Mutating a nanobody against a GntR family transcriptional regulator

The target is a GntR family transcriptional regulator from Actinomycetes: MIEEGRPLFLQIAESVEDSIIDGSLAEEAQAPSTNELAAFYRINPATAAKGVNMLVDKGVIHKRRGIGMFVSPGARDLLLAERRTVFADRFVEPLLDEARKLGLGADDLGQLIRERMTASHTDTEGPAR

The starting nanobody, numbered sequentially along its chain, is: EVQLVESGGGLVQTGDSLRLSCAASGSDTSNAIMAWFRQAPGKQRELVARVTSSGSTDYADFAKVRFTISRDTAKQTVYLQMSSLRPEDTAVYYCAVLIGMKLYWGQGTQVTVSS

Computed backbone of the complex, before any changes:
């Protein structure tokens, strides 16, 4: 669960986001409080609060006064959009940089991707375009 | 979806012992952290004890001498053995289970310790 070398507050925030993305923490459901997170993971409450506050600032969770923190409507779509953007920056951009060095164009990359995806499946895949 | 059902609460006298049980159903809890919390009237809910999937335990200061948490993985059940109960232990006791970052709570069971 907790990895060394990464800030704990980021790991807390990402874990909550993952639960929202995979559906185990539904939109409108009550999210864990900072005190609950601190108790279960034996971490400093301030560290848990920092992670939770990032999610509040992003609009992923919101406070209902006197009740607690809740997953905001649309949070899953917002997180998916963000993850797709981070996916492009972290994985696609380096792929494109290396492809340029090797002289591979979009059609070449597309073929490589389709071949790698097909090689591990038993299902019929649609024709490449 | 995990469902948690607590049992074992009740009215007891100072010095008595009481064993709380919490059965989890609906999902595999073998990798969960399981815990007991309590909430006295007008107070915030506080951790009593927790136990990890590896069996490691941790206790609040007030509980570490008098209370023992344990789990039965096969039955997906967590227990709290409470000894030498005092009026200050009067509270609703809640079972809680954390799987990943999804936190599940039981309905709570009342423990009342009279003088």
């Amino acid at each position: 669960m907790i990895e060394e070398g990464r800030p704990l507050f980021l790991q807390i925030a990402e874990s909550v986001e993952d639960s929202i993305i995979d559906g185990s923490l539904a939109e409108e459901a009550q999210a864990p409080s900072t005190n609950e997170l601190a108790a279960f993971y034996r971490i400093n409450p301030a560290t848990a609060a920092k992670g939770v506050n990032m999610l509040v600032d992003k609009g992923v969770i919101h406070k209902r006064r006197g009740i607690g923190m809740f997953v905001s409507p649309g949070a899953r779509d917002l997180l998916l959009a963000e993850r797709r953007t981070v996916f492009a920056d972290r994985f696609v951009e380096p792929l494109l940089d290396e492809a340029r060095k090797l002289g591979l164009g979009a059609d070449d990359l597309g073929q490589l991707i389709r071949e790698r995806m097909t090689a591990s499946h038993t299902d019929t895949e649609g024709p490449a375009r | 979806e995990v469902q948690l059902v607590e049992s074992g609460g009740g009215l007891v006298q100072t010095g008595d012992s009481l064993r709380l049980s919490c059965a989890a159903s609906g999902s595999d809890t073998s990798n969960a952290i399981m815990a007991w919390f309590r909430q006295a009237p007008g107070k915030q809910r506080e951790l009593v004890a927790r136990v990890t999937s590896s069996g490691s335990t941790d206790y609040a200061d007030f509980a570490k001498v008098r209370f023992t948490i344990s789990r039965d993985t096969a039955k997906q059940t967590v227990y709290l053995q409470m000894s030498s109960l005092r009026p200050e232990d009067t509270a609703v006791y809640y079972c809680a289970v954390l799987i990943g970052m999804k936190l599940y709570w039981g309905q709570g069971t009342q423990v009342t310790v009279s003088s």

All structures and effects on binding described here are computed predictions, not experimental results.

1. What happens when L98F puts an aromatic ring in the binder's CDR3? The calculation disfavors it, and the starting design remains the incumbent, the best so far. Leu98 lies against the target's Phe40 and Tyr41, whereas the mutant has no reliable predicted placement on the target. Phenylalanine is also hydrophobic, so the likely difficulty is fitting a larger, flatter side chain beside those two rings.

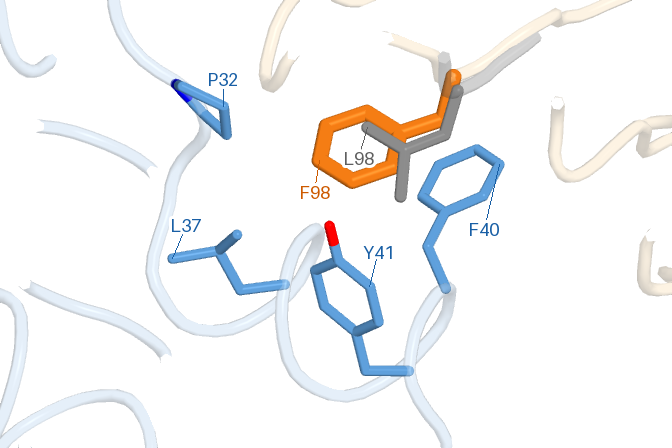
L98F is shown with the old side chain in gray, the new one in orange, and target residues Pro32, Leu37, Phe40 and Tyr41 in blue. Here and below, any dashes link polar atoms that lie close in one sampled model; the text follows the consensus of the predictions, so the two can differ.

2. How does A35H + L98Y, spanning CDR1 and CDR3, fare? This mutant is disfavored and set aside. In the incumbent, binder Ala35 and Leu98 both touch target Phe40, and Leu98 also meets Tyr41. The mutant's position is too uncertain to give new contacts. Two bigger, more polar side chains may crowd Phe40, but their effects cannot be separated.

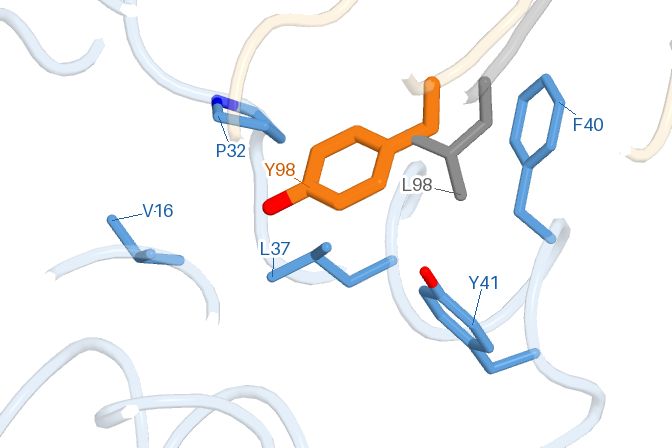
L98Y is laid onto the earlier design's pose beside target Val16, Pro32, Leu37, Phe40 and Tyr41.

3. Does adding one carbon to CDR3 with V97I matter? The calculation is essentially indifferent, so Val97 stays. Valine and isoleucine both only graze target Phe40, which suggests that a conservative change here has little to act on.

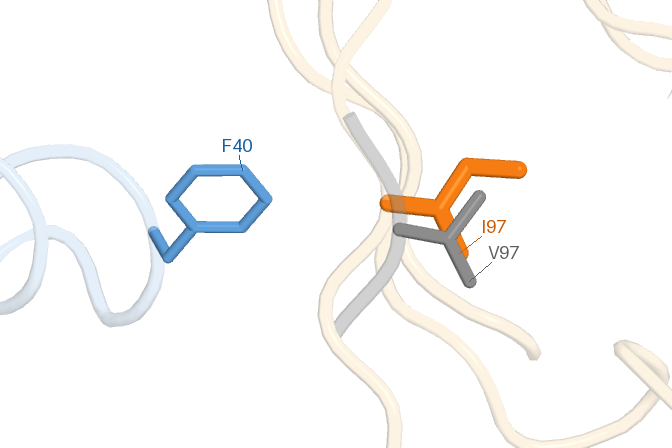
V97I is shown with target Phe40.

4. What follows from I33T + R50I + A96D, one mutation in each CDR? The mutant comes out about level with the incumbent and is not adopted. Binder Thr33 keeps the contact with target Phe40 but loses Tyr41, and Ile50 touches target Ala39 where Arg50 met Phe40 and Arg42. Asp96, like the alanine before it, touches Phe40, but it brings a negative charge near target Glu36.

Elsewhere, binder Asp58 loses its packing and salt bridge with target Arg42, and binder Phe37 loses Ala39. In return, binder Leu98 reaches target Pro32 and binder Trp105 reaches target Gln30. Gains may be offsetting losses, so the tie does not show that each mutation is harmless.

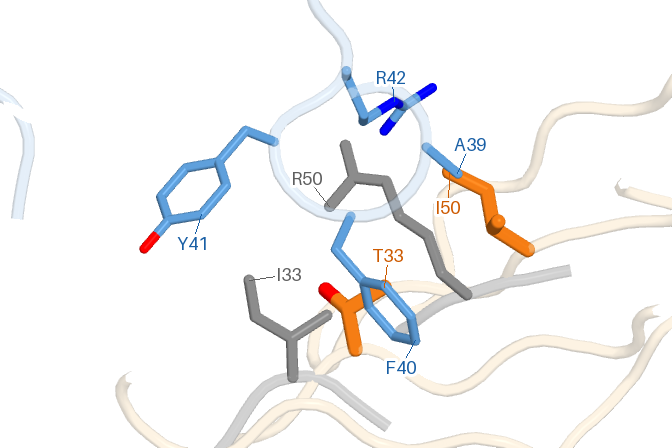
R50I and I33T are shown with target Ala39, Phe40, Tyr41 and Arg42.

5. How does CDR3 respond to L98Y + G100I? The pair is disfavored, leaving the incumbent in place. Binder Leu98 rests on target Phe40 and Tyr41, and Gly100 just brushes Tyr41, but no dependable complex emerges for the mutant. An aromatic residue at position 98 is the feature shared with mutants 1 and 2, making it the natural suspect, although replacing the flexible glycine may also contribute.

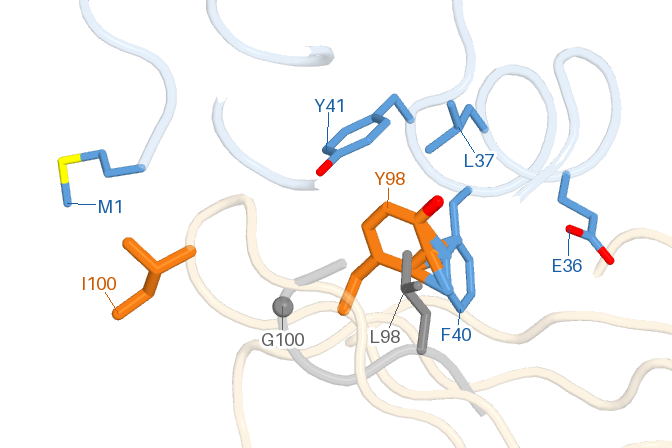
L98Y and G100I are shown with target Met1, Glu36, Leu37, Phe40 and Tyr41.

6. What does I99K, which trades a hydrophobic CDR3 side chain for a charged one, do? It is favored by the calculation and becomes the incumbent. Neither Ile99 nor Lys99 makes a consistent contact with the target, so contacts at this position do not explain the gain. Lysine may simply suit a site facing solvent.

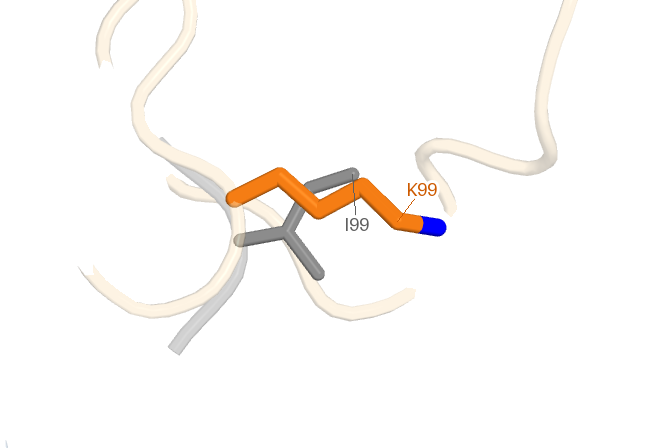
I99K is shown with no target residue near enough to draw.

7. With Lys99 carried forward, how does I33V + L98F + M101F compare? The calculation strongly disfavors it. In the incumbent, Ile33 of CDR1 and Leu98 both press on target Phe40 and Tyr41, while Met101 of CDR3 reaches target Ser15, Val16, Ser19, Leu37 and Tyr41. The mutant cannot be placed with confidence. Flexible methionine may follow that surface better than a rigid ring can, but L98F was already disfavored alone, and the cost of M101F is unknown.

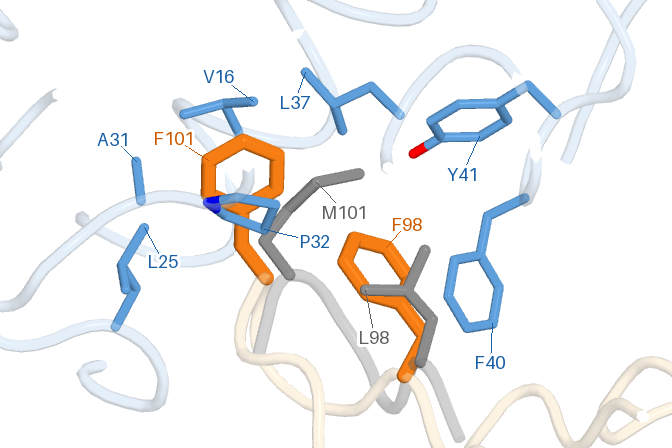
M101F and L98F are shown with target Val16, Leu25, Ala31, Pro32, Leu37, Phe40 and Tyr41.

8. What if N31Y + R50W + D58Y brings aromatic residues into CDR1 and CDR2? This combination is strongly disfavored and is dropped. Binder Asn31 has no lasting target contact, but Arg50 hydrogen-bonds to the backbone of target Phe40 and lies against Arg42, with which binder Asp58 forms a salt bridge. The mutant yields no trustworthy arrangement. Tyrosine cannot supply aspartate's charge, so lost polar pairing and added bulk are both plausible causes.

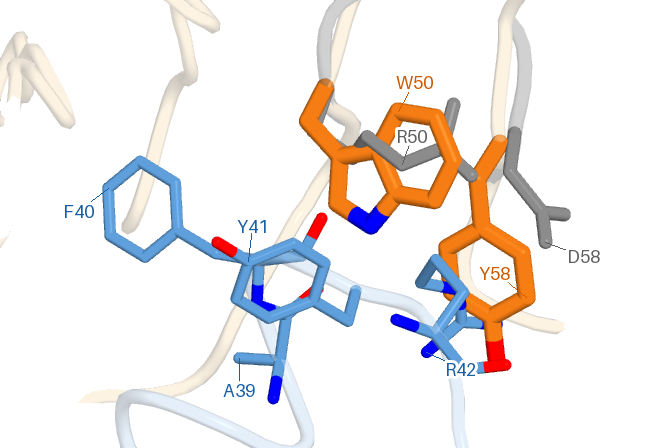
R50W and D58Y are laid onto the earlier design's pose beside target Ala39, Phe40, Tyr41 and Arg42.

9. Where does the single CDR3 mutation L103F leave the design? It is strongly disfavored, and the incumbent stands. Binder Leu103 sits against target Glu36 and Phe40, and with phenylalanine there the model finds no convincing way to seat the binder. The loss belongs to this one mutation and suggests that the space is too tight for a ring.

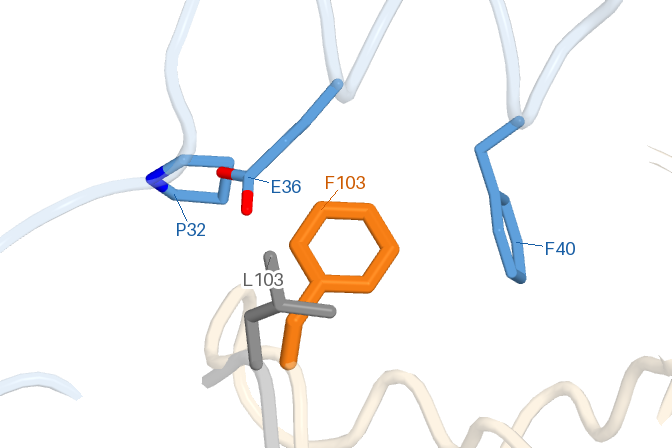
L103F is shown with target Pro32, Glu36 and Phe40.

10. What is the effect of A35V + S53D + Y59T, in CDR1 and CDR2? The calculation disfavors the mutant, so none of these is kept. Binder Val35 touches target Phe40 as alanine did, and Asp53 skims target Met1 where serine had no regular partner. Binder Tyr59 makes a backbone hydrogen bond to target Arg42, which dwindles to a glancing contact with Thr59. Either that lost bond or extra bulk beside Phe40 could account for the result.

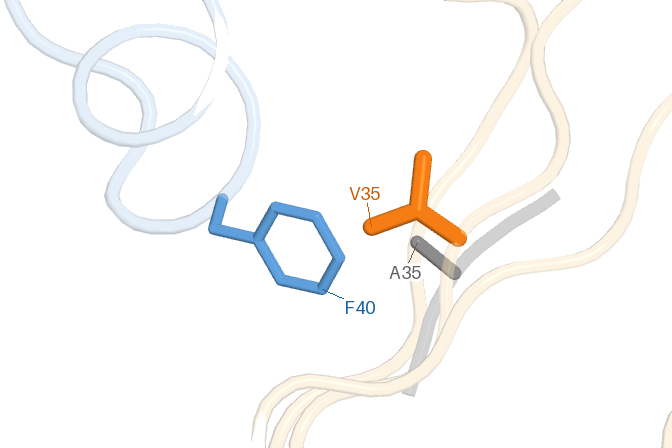
A35V is shown with target Phe40.

11. How do the neighboring CDR3 mutations K102R + L103V fare? Together they are favored, giving a new incumbent. Binder Arg102 lies against target Leu25, whereas lysine had no persistent contact. Val103 retains target Glu36 and Phe40 and adds Pro32, which binder Met101 now touches too. A smaller residue at 103 may let the loop settle closer, consistent with the result for phenylalanine, but the credit cannot be divided between the two mutations.

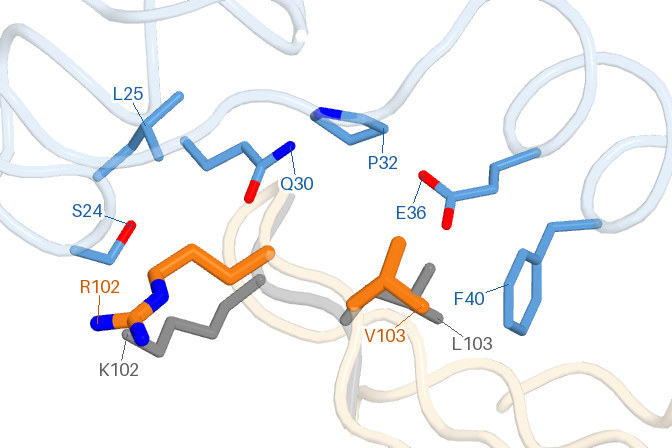
L103V and K102R are shown with target Ser24, Leu25, Gln30, Pro32, Glu36 and Phe40.

12. What comes of adding N31D + G55L + G100K across the three CDRs? The calculation favors this mutant, and all three mutations pass into the incumbent. Binder positions 31 and 55 have no stable target contact before or after. Gly100 only brushes target Ser19, Ser24 and Leu25, while Lys100 rests on Ser24, though it also approaches the like charge of target Arg129. The added packing may outweigh any repulsion, but indirect effects of the other two mutations remain possible.

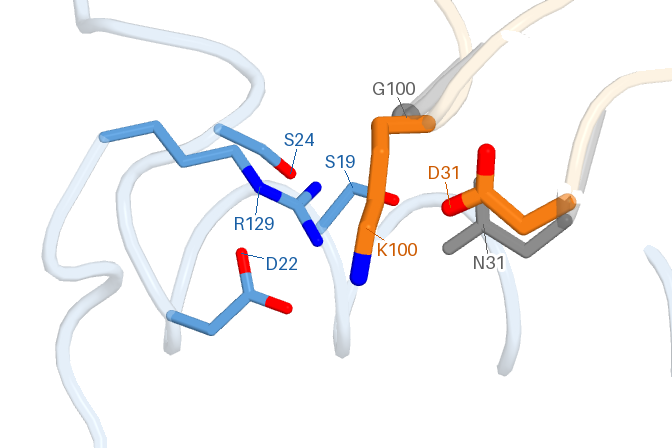
G100K and N31D are shown with target Ser19, Asp22, Ser24 and Arg129.

13. What does I33V do on its own in CDR1? It is disfavored, so Ile33 is retained. Isoleucine spans target Phe40 and Tyr41, but valine, one carbon shorter, reaches only Phe40. Losing Tyr41 is the likely cost. Threonine loses the same contact in mutant 4 without an overall penalty, perhaps because the accompanying changes compensate.

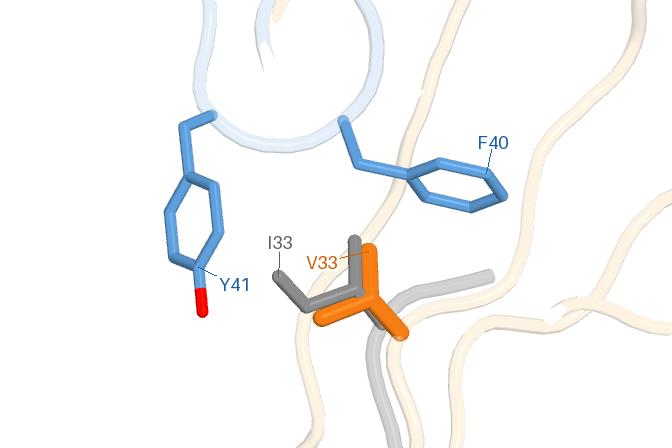
I33V is shown with target Phe40 and Tyr41.

14. How is I33H + D58Y + L98Y, with a new ring in each CDR, received? The calculation strongly disfavors it, and the incumbent is unchanged. The mutations replace binder Ile33 and Leu98, both against target Phe40 and Tyr41, along with Asp58, the salt-bridge partner of target Arg42. The resulting complex is too uncertain to interpret. Disturbing the hydrophobic and charged contacts together probably explains the large loss, though no mutation is isolated.

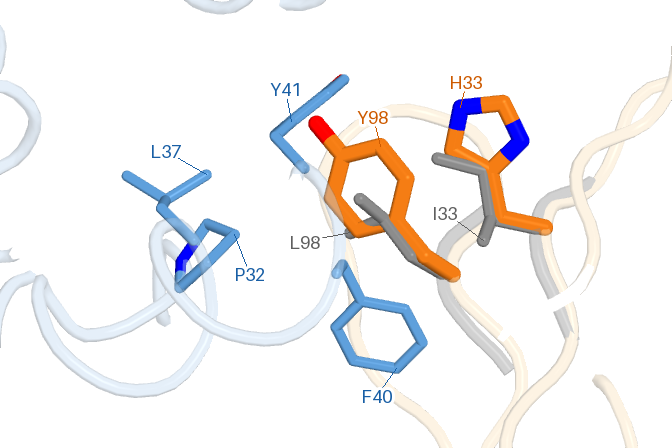
L98Y and I33H are laid onto the earlier design's pose beside target Pro32, Leu37, Phe40 and Tyr41.

15. Does V97I + L98I + K100N in CDR3 shift the balance? It is neither favored nor disfavored, and the incumbent stays. Binder Ile97 grazes target Phe40 as valine does, while Ile98 keeps Phe40 and Tyr41 and adds Pro32. Asn100 preserves the contact with target Ser24, removes the like charge near Arg129 and makes a backbone hydrogen bond to Ser19. These apparent gains bring no clear advantage, but they suggest that position 98 tolerates another aliphatic residue and that position 100 need not be charged.

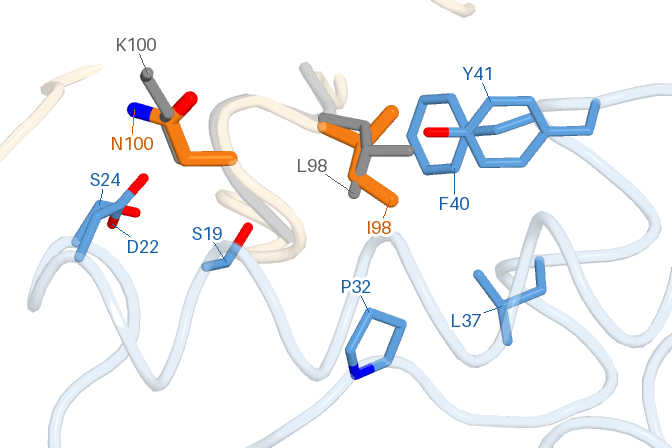
L98I and K100N are shown with target Ser19, Asp22, Ser24, Pro32, Leu37, Phe40 and Tyr41.

The best design overall is mutant 12, which carries N31D + G55L + I99K + G100K + K102R + L103V. The calculation strongly favors it over the start, with moderate confidence in its predicted interface.

Its sequence is: EVQLVESGGGLVQTGDSLRLSCAASGSDTSDAIMAWFRQAPGKQRELVARVTSSLSTDYADFAKVRFTISRDTAKQTVYLQMSSLRPEDTAVYYCAVLKKMRVYWGQGTQVTVSS

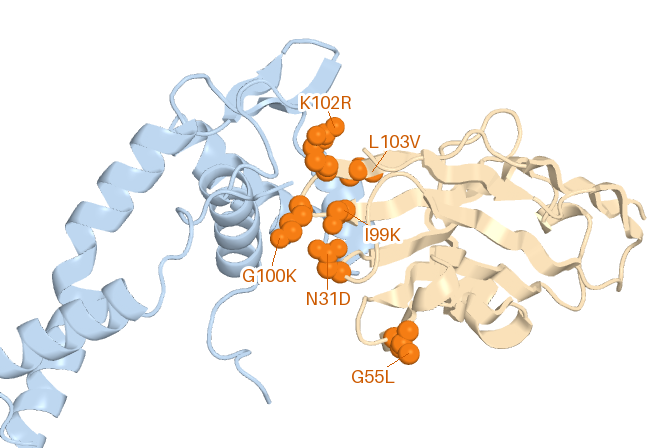
The whole final complex is shown with the target in pale blue, the binder in pale orange, and side chains that differ from the start as orange spheres.

Against this target, the predictions favor a binder that surrounds the target's Phe40 and Tyr41 with aliphatic side chains of the proper reach. Binder Ile33 and Leu98 touch both rings, Ala35 and Val103 meet Phe40, and Met101 extends from Tyr41 to the target helix bearing Ser15, Val16 and Ser19. The binder's framework also takes part, with Phe37 and Leu47 against target Ala39 and Trp105 hydrogen-bonded to target Glu36.

Around that center, the favored design keeps polar contacts from CDR2: Arg50 to the backbone of target Phe40, and the Asp58 salt bridge and Tyr59 backbone hydrogen bond to target Arg42. Mutant 4 suggests that the salt bridge can be offset by other changes. In CDR3, the predictions favor lysine at 99 and, in combination with other mutations, polar side chains at 100 and 102 that reach target Ser24 and Leu25.

The predictions argue against aromatic rings at binder positions 98 and 103 and against shortening Ile33 alone. Added bulk at 35 and rings at 33, 50, 58 or 101 are also suspect, though they appear only in combinations. Above all, the calculation prefers a close aliphatic fit around the target's own rings.